Shaping a nanobody against an ABM domain-containing protein

An aspartate stands out from a helix of the target, an ABM domain-containing protein, and all three binding loops of the starting nanobody meet around it. Beside it lies a lysine, and farther along the surface are a proline, a histidine and a short stretch of strand. None of these nanobodies has been made or assayed, so every structure and every effect on binding is a prediction.

Target sequence: MSQSLESKTGTDGPVTVIKRYTVPADEADYFVEVYQENARIMSTQPGFLRSRLHRPLADAPEVRFVHIAEWTSGTALDKATGNPEWHASLQRMFDDPGLHITSEPASYRVVVELRPS

Starting nanobody: EVQLLESGGGEVQPGGSLRLSCAASGFTVSDVHMSWYRQAPGKQREWVSVILRDGETYYAESVKGRFTISRDNAKNTLYLQMSSLRAEDTAVYYCAKLMDVFSPPGKFYWGQGTLVTVKP

Co-folded model of the target and the binder:
């Protein structure tokens, strides 16, 4: 049973959110429109660094998007996930009869980073 | 298993008061952000109030000063005290467990809702 903060060394530094969305192909363009509103809200929150929504290069009946967002800290991200405007945007997305999406969010920290030599 | 069970809804006259409860199981209410939403007939579900993990509270402008969110950690229960009720407060009220970014992949969880009717 988890009751406490992550290790202070693990939650005080930058974190990455990776969220996978599965969307029927005929809804994919509409999903991107709706997603942009939700992403805009998060982009205004303290500690937001960057997000990107990635679409697979290959065609498929279901499009498996990958959202990758970077935050200055786990504390900043946690505070942002309490934002009521963001929750209203998520509710509109999940309640939209034109969208049949599933999603799998998780938070990560970078443990290895390489740059061009 | 995460479960949320709302109760305390009913009929009330304008200006009246009700207290909604949300009994939680499968997690500790003080470890996460908890929220109340409502949905009036024919309308989209709208946010009402949130209590953050650290205990800070926020309210939609339409309910500020009239509604109070709280929790009882010993009973693992979320509350919404509603006062000065108006016809526009008529809705099904839902409690929600918000995403927890510090645990394995989280998701929103919703209760089944409790109906509040404010009659003329």
């Amino acid at each position: 049973m988890s009751q406490s903060l992550e290790s202070k060394t693990g939650t005080d530094g930058p974190v990455t959110v990776i969220k996978r969305y599965t969307v029927p192909a005929d809804e994919a363009d509409y999903f991107v429109e709706v997603y942009q509103e939700n992403a805009r809200i998060m982009s205004t929150q303290p500690g937001f660094l960057r997000s990107r929504l990635h679409r697979p290069l290959a065609d498929a009946p279901e499009v498996r998007f990958v959202h990758i967002a970077e935050w200055t800290s786990g504390t900043a991200l946690d505070k942002a996930t309490g934002n009521p405007e963001w929750h209203a945007s998520l509710q509109r997305m999940f309640d939209d009869p034109g969208l049949h999406i599933t999603s799998e969010p998780a938070s990560y920290r970078v443990v290895v980073e390489l740059r061009p030599s | 298993e995460v479960q949320l069970l709302e109760s305390g809804g009913g009929e009330v006259q304008p200006g009246g008061s009700l207290r909604l409860s949300c009994a939680a199981s499968g997690f500790t209410v003080s470890d996460v952000h908890m929220s109340w939403y409502r949905q009036a007939p024919g309308k989209q579900r709208e946010w009402v109030s949130v209590i953050l993990r650290d205990g800070e509270t926020y309210y939609a402008e339409s309910v500020k000063g009239r509604f109070t969110i709280s929790r009882d950690n010993a009973k693992n229960t979320l509350y919404l005290q509603m006062s000065s009720l108006r016809a526009e407060d008529t809705a099904v009220y839902y409690c929600a467990k918000l995403m927890d970014v510090f645990s394995p992949p989280g998701k929103f969880y919703w209760g089944q809702g409790t109906l509040v009717t404010v009659k003329p």

Residues are numbered sequentially along each chain, without an antibody numbering scheme. The aspartate is target D78, which meets binder H33 in CDR1, forms a salt bridge with R53 in CDR2, and lies against V101 and F102 in CDR3. Its neighbour K79 pairs with binder D54 and E56. Each step applies one or more swaps to the reference, meaning the best design so far, and is judged against it.

Step 1 is L52Q, in CDR2, where the leucine rests against target K79 and G82. The swap is predicted to improve binding, and it enters the reference. Glutamine keeps the contact with G82 and adds hydrogen bonds to the G82 backbone and to K79. An amide probably suits this polar patch because it can satisfy groups that leucine only covers. Elsewhere, binder D31 gains a salt bridge with target K8.

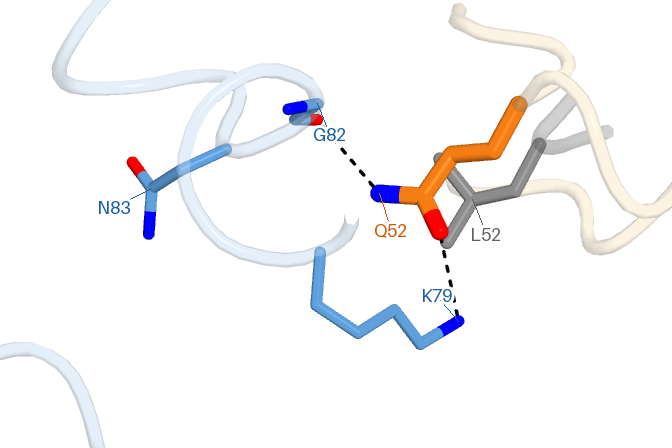
L52Q, with the old side chain in gray, the new one in orange, and target K79, G82 and N83 in blue. Dashes in these pictures mark polar contacts in a single prediction; a bond that most other predictions lack is treated as absent in the text.

Step 2 is L98K, replacing a CDR3 leucine that lies against target H87. Computed binding goes down, so leucine stays. The lysine hydrogen-bonds to target T81, but the nanobody shifts, and its H33 loses hydrogen bonds to target D78 and T81. The new polar contacts apparently do not repay the lost packing and the disturbance nearby.

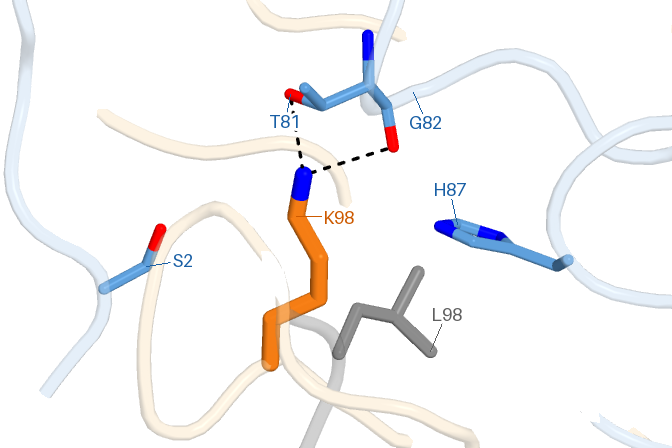
L98K beside target T81, G82 and H87.

Step 3, L98F, offers target H87 an aromatic ring in place of the same leucine. The predicted effect is negative, and the swap is dropped. Phenylalanine reaches target T81 and G82 as well as H87, yet binder H33 loses a hydrogen bond to target D78 and binder D31 loses its salt bridge. The ring may be too bulky to leave the surrounding contacts intact.

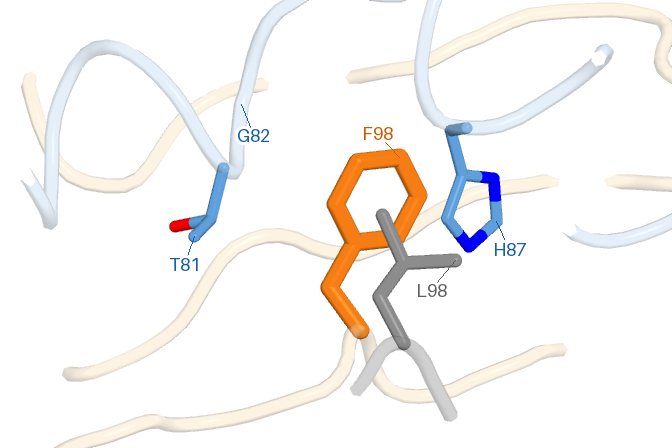
L98F with target T81, G82 and H87.

Step 4 is R53Y, at the CDR2 arginine that lies against target D78 and pairs with its charge. The swap is predicted to weaken binding severely and is set aside. No reliable binding arrangement emerges for the variant. Tyrosine can donate a hydrogen bond but has no positive charge, so loss of the salt bridge is the likely cause.

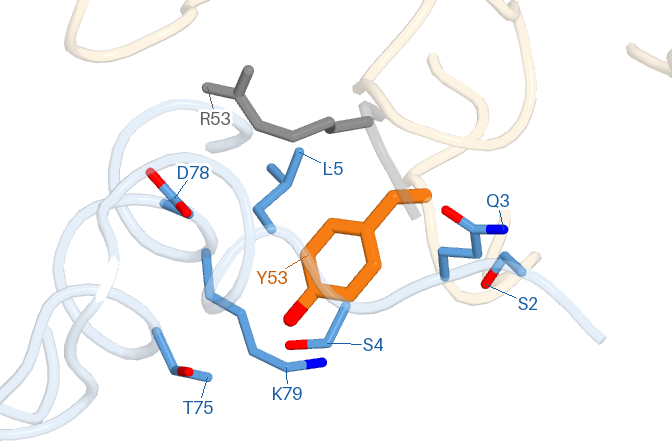
R53Y near target Q3, L5, D78 and K79.

Step 5 combines E56W+L98N+M99W. In the reference, E56 of CDR2 grazes target K79, while in CDR3 L98 touches target H87 and M99 lies against target W86 and P105. The modelled interface deteriorates sharply, and none of the swaps is kept. The nanobody can no longer be placed with confidence. Two bulky indoles and a polar replacement for leucine could each be disruptive, but their effects cannot be separated.

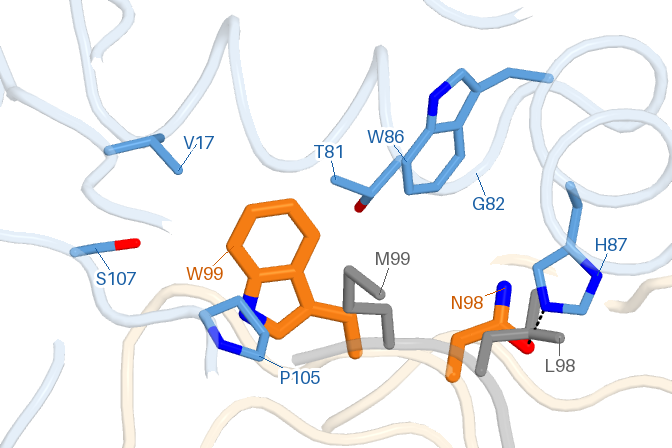
L98N+M99W among target T81, W86, H87 and P105.

Step 6 is D31E+G106R+F108R. D31 in CDR1 pairs with target K8; in CDR3, G106 brushes target P105 and F108 sits on target L90 and F94. Computed binding falls steeply, leaving the reference as it is. There is no dependable model of this complex. Bringing two arginines to a largely nonpolar surface is a plausible cost, although no single swap can be blamed.

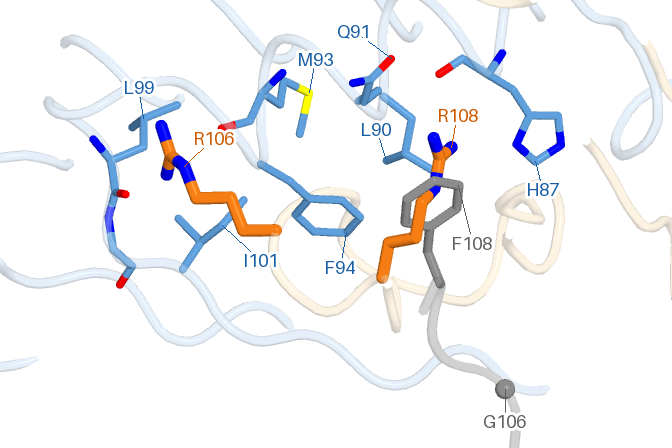
G106R+F108R, with the variant laid onto the earlier design's pose, near target H87, L90, Q91 and F94.

Step 7, K107W, changes a CDR3 lysine that only just reaches target S103. Predicted binding is essentially unchanged, and the reference keeps lysine. Tryptophan spreads over target F94, S103 and P105, while binder V101 loses touch with target V17. Covering more surface does not necessarily make a better interface.

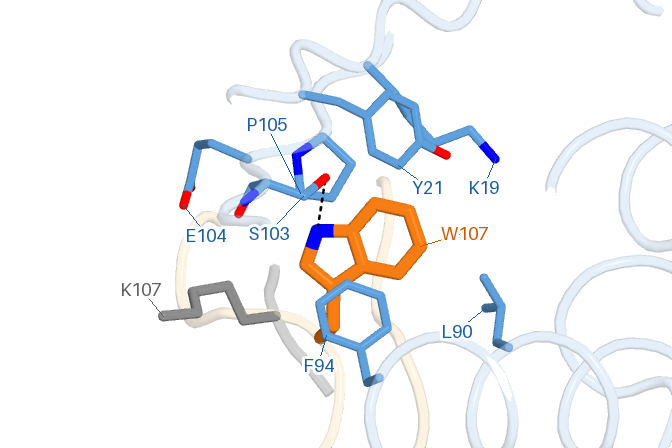
K107W beside target F94, S103 and P105.

Step 8 alters CDR3 with M99P+V101I+S103D. M99 lies against target W86 and P105. V101 touches target V17, L77, T81 and P105 and hydrogen-bonds through its backbone to target S107, while binder S103 has no steady partner. The combination is predicted to strengthen binding, and all three swaps join the reference.

The new residues make modest contacts: P99 skims target T81 and L90, I101 meets target L5 and L77 and keeps a bond to S107, and D103 grazes target P105. However, the nanobody shifts and engages its framework, with Y37 hydrogen-bonding to target H87, W47 resting against that histidine, and R45 pairing with target D95. The benefit may come from this new seating, and it belongs to the three swaps as a group.

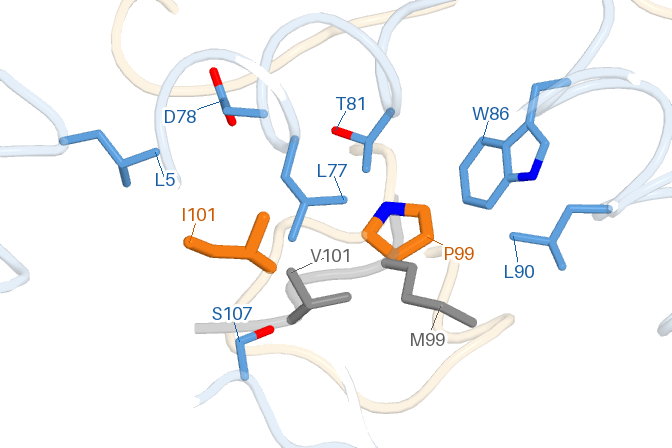
M99P+V101I with target L5, L77, T81, L90 and S107.

Step 9 is S30H+I101R+P105Q. S30 in CDR1 brushes target S2, I101 contacts target L5, L77 and S107, and the binder's P105 nestles among target K19, Y21, F94 and S103. The predicted effect is neutral, so the swaps are not adopted. R101 stays against L77 and forms a salt bridge with target D78, whereas H30 has no steady contact and Q105 only faint ones. A gain in charge pairing may be offsetting a loss of packing.

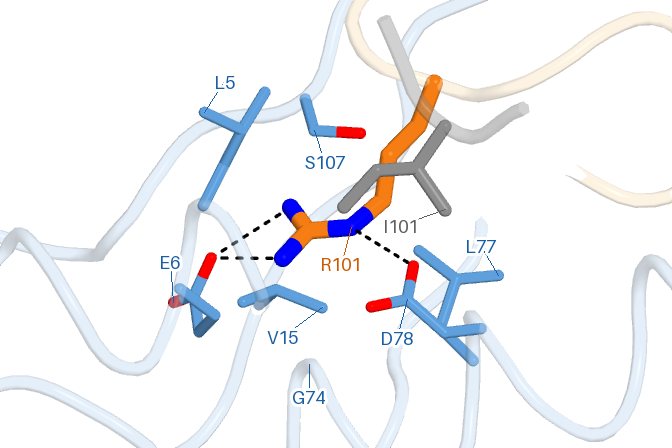
I101R near target L5, L77, D78 and S107.

Step 10, P99M, returns methionine to the position where proline lightly touches target T81 and L90. This is predicted to impair binding greatly, and proline remains. Methionine lies against target H87 and L90, but binder Y37 loses contacts with target H87 and Q91, and the bridge from binder R45 to target D95 breaks. Proline therefore matters in this version of the loop, perhaps because its restricted backbone holds CDR3 in a shape that lets the framework approach.

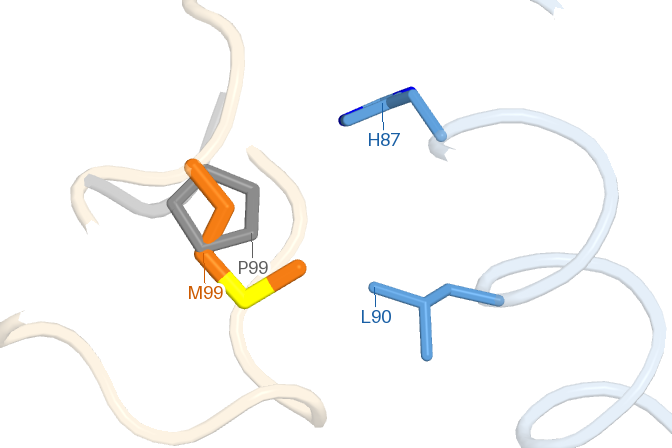
P99M beside target H87 and L90.

Step 11 tries L98F in the altered CDR3, where the leucine still rests on target H87. Computed binding drops markedly, and the swap is discarded. The ring touches target T81, W86, H87 and L90, and the only contact lost is between binder F102 and target K8. These changes do not explain so large a penalty, though crowding is again possible.

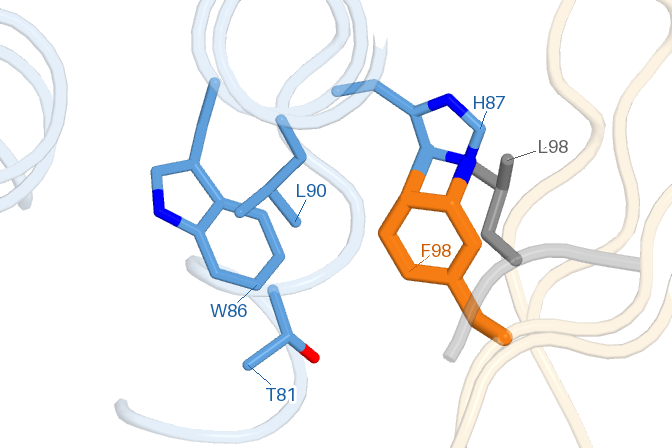
L98F among target T81, W86, H87 and L90.

Step 12, L98Q, puts an amide in place of the leucine facing target H87. The modelled interface deteriorates badly, so leucine is retained. Glutamine hydrogen-bonds to H87, but binder Y37 loses its own bonds to that residue, and binder R45 parts from target D95. A new hydrogen bond seems to be a poor trade when it displaces established ones.

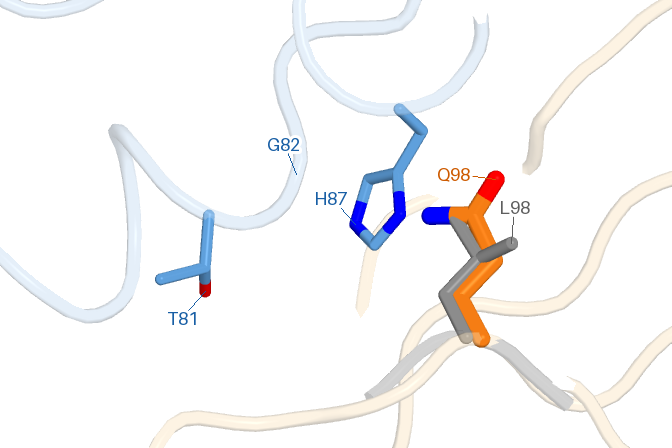
L98Q with target T81, G82 and H87.

Step 13 is R53K+D54S+F108H. In CDR2, R53 pairs with target D78 and bonds to the backbone of target Q3, and D54 pairs with target K79. F108 in CDR3 covers target H87, L90 and Q91. The predicted effect is strongly negative, and the reference stands. No convincing bound structure is found. Although lysine keeps a charge and histidine a ring, the set probably disturbs both the charge pairing and the nonpolar packing, in unknown proportions.

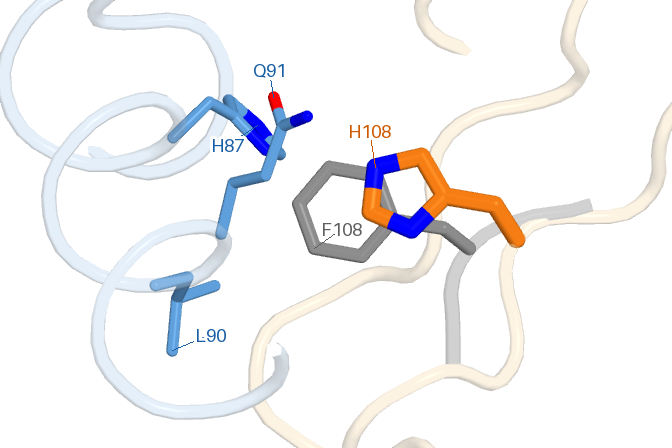
F108H beside target H87, L90 and Q91.

Step 14 changes consecutive CDR3 residues with P104V+P105Q+G106K. Binder P104 touches target P105, binder P105 lies among target K19, Y21, F94 and S103, and G106 skims target L90 and F94. The set is predicted to weaken binding greatly and is left behind. K106 reaches target P105, but V104 and Q105 find no steady partners, and binder Y37 and W47 lose contacts with target H87. Removing two prolines may loosen the loop, and the added charge may also contribute.

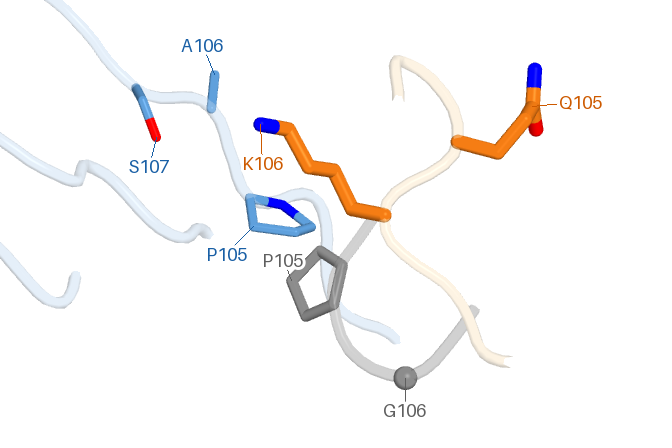
P105Q+G106K, with the old binder laid onto the new pose, near target P105, A106 and S107.

Step 15 is Q52E, at the CDR2 glutamine that hydrogen-bonds to target K79 and the G82 backbone. Computed binding holds about level, and glutamine stays. Glutamate forms a salt bridge with K79 but gives up the backbone bond, which looks like an even exchange between polar side chains of similar shape.

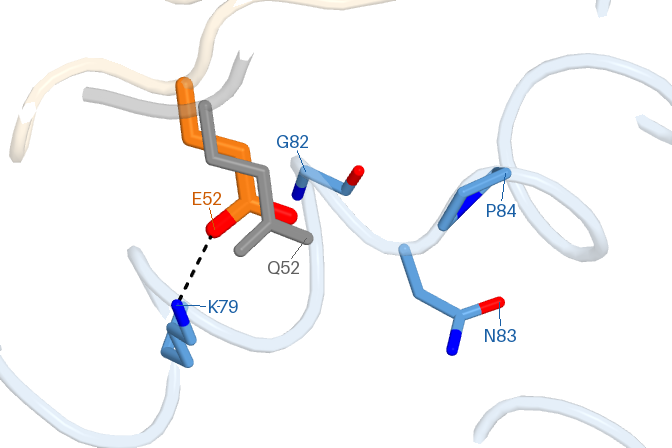
Q52E with target K79, G82, N83 and P84.

Step 16, D31E, lengthens a CDR1 aspartate that now merely brushes target S2. The modelled interface is about as good as before, and the swap is not taken up. Glutamate makes no lasting contact, suggesting that this position is peripheral in the present arrangement.

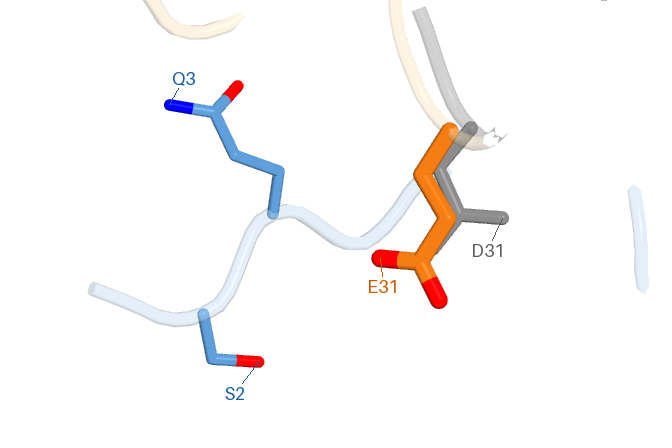
D31E near target S2 and Q3.

Step 17 is Y58W, where the CDR2 tyrosine leans on target P84. No appreciable change in binding is predicted, so tyrosine remains. Tryptophan makes the same contact, and either aromatic face appears adequate for the proline ring.

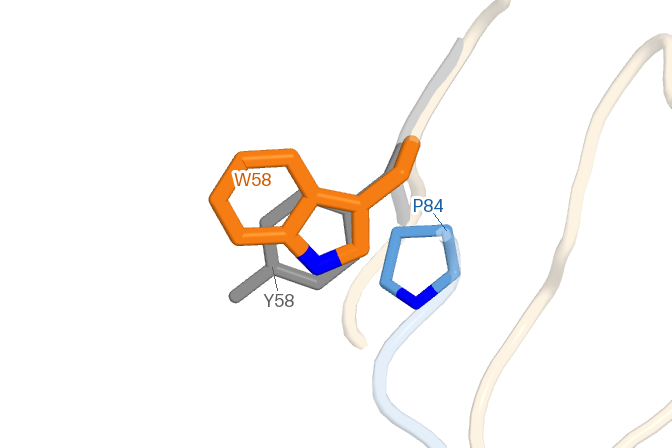
Y58W beside target P84.

Step 18, G106M, adds a side chain to the CDR3 glycine that skims target L90 and F94. Computed binding goes up, and the variant becomes the reference. Methionine settles against target P105 and A106, although some neighbouring CDR3 contacts are lost. Its flexible, nonpolar chain probably suits these small hydrophobic residues of the strand.

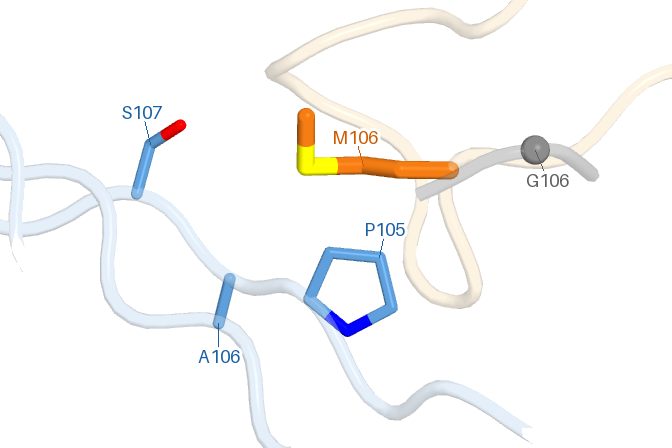
G106M, with the old binder laid onto the new pose, beside target P105, A106 and S107.

Step 19 is M106R, replacing the methionine that lies on target P105 and A106. The swap is predicted to impair binding, and methionine is kept. Arginine touches both residues and adds hydrogen bonds to target S107 and the backbone of target P105, so contacts alone do not account for the result. Stripping water from its charged group may cost more than those bonds return.

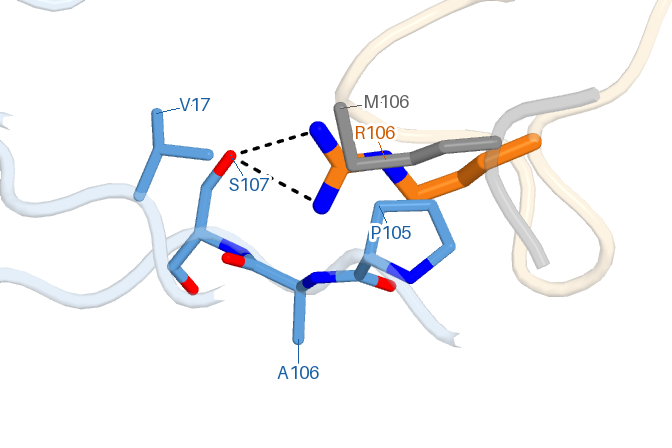
M106R with target V17, P105, A106 and S107.

The best design overall is the one from step 18. It carries L52Q+M99P+V101I+S103D+G106M, has a confidently modelled interface, and is predicted to bind far better than the starting nanobody.

Its sequence: EVQLLESGGGEVQPGGSLRLSCAASGFTVSDVHMSWYRQAPGKQREWVSVIQRDGETYYAESVKGRFTISRDNAKNTLYLQMSSLRAEDTAVYYCAKLPDIFDPPMKFYWGQGTLVTVKP

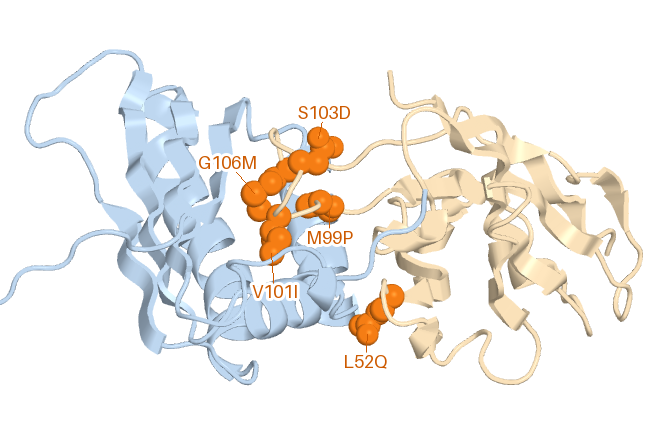
The whole final complex, with the target in pale blue, the binder in pale orange, and side chains that differ from the start as orange spheres.

Around target D78, K79 and G82, the predictions favor a polar, charge-matched binder surface: arginine at 53, and glutamine or glutamate at 52, accompanied in the best design by H33 and the acidic D54 and E56. Around target H87 they favor leucine at binder position 98 and proline at 99, with framework Y37 and W47 against the histidine and R45 reaching target D95. Nonpolar contacts complete the interface, with an aromatic residue at 58 on target P84, I101 on target L77, F108 by target L90, and methionine at 106 on the target strand.

The predictions argue against giving up arginine at 53, placing a charged, polar or aromatic side chain at 98, or putting a positive charge at 106, while binder positions 31 and 107 tolerate the single swaps tried. Above all, they favor added contacts only where the existing network around target D78 and H87 survives.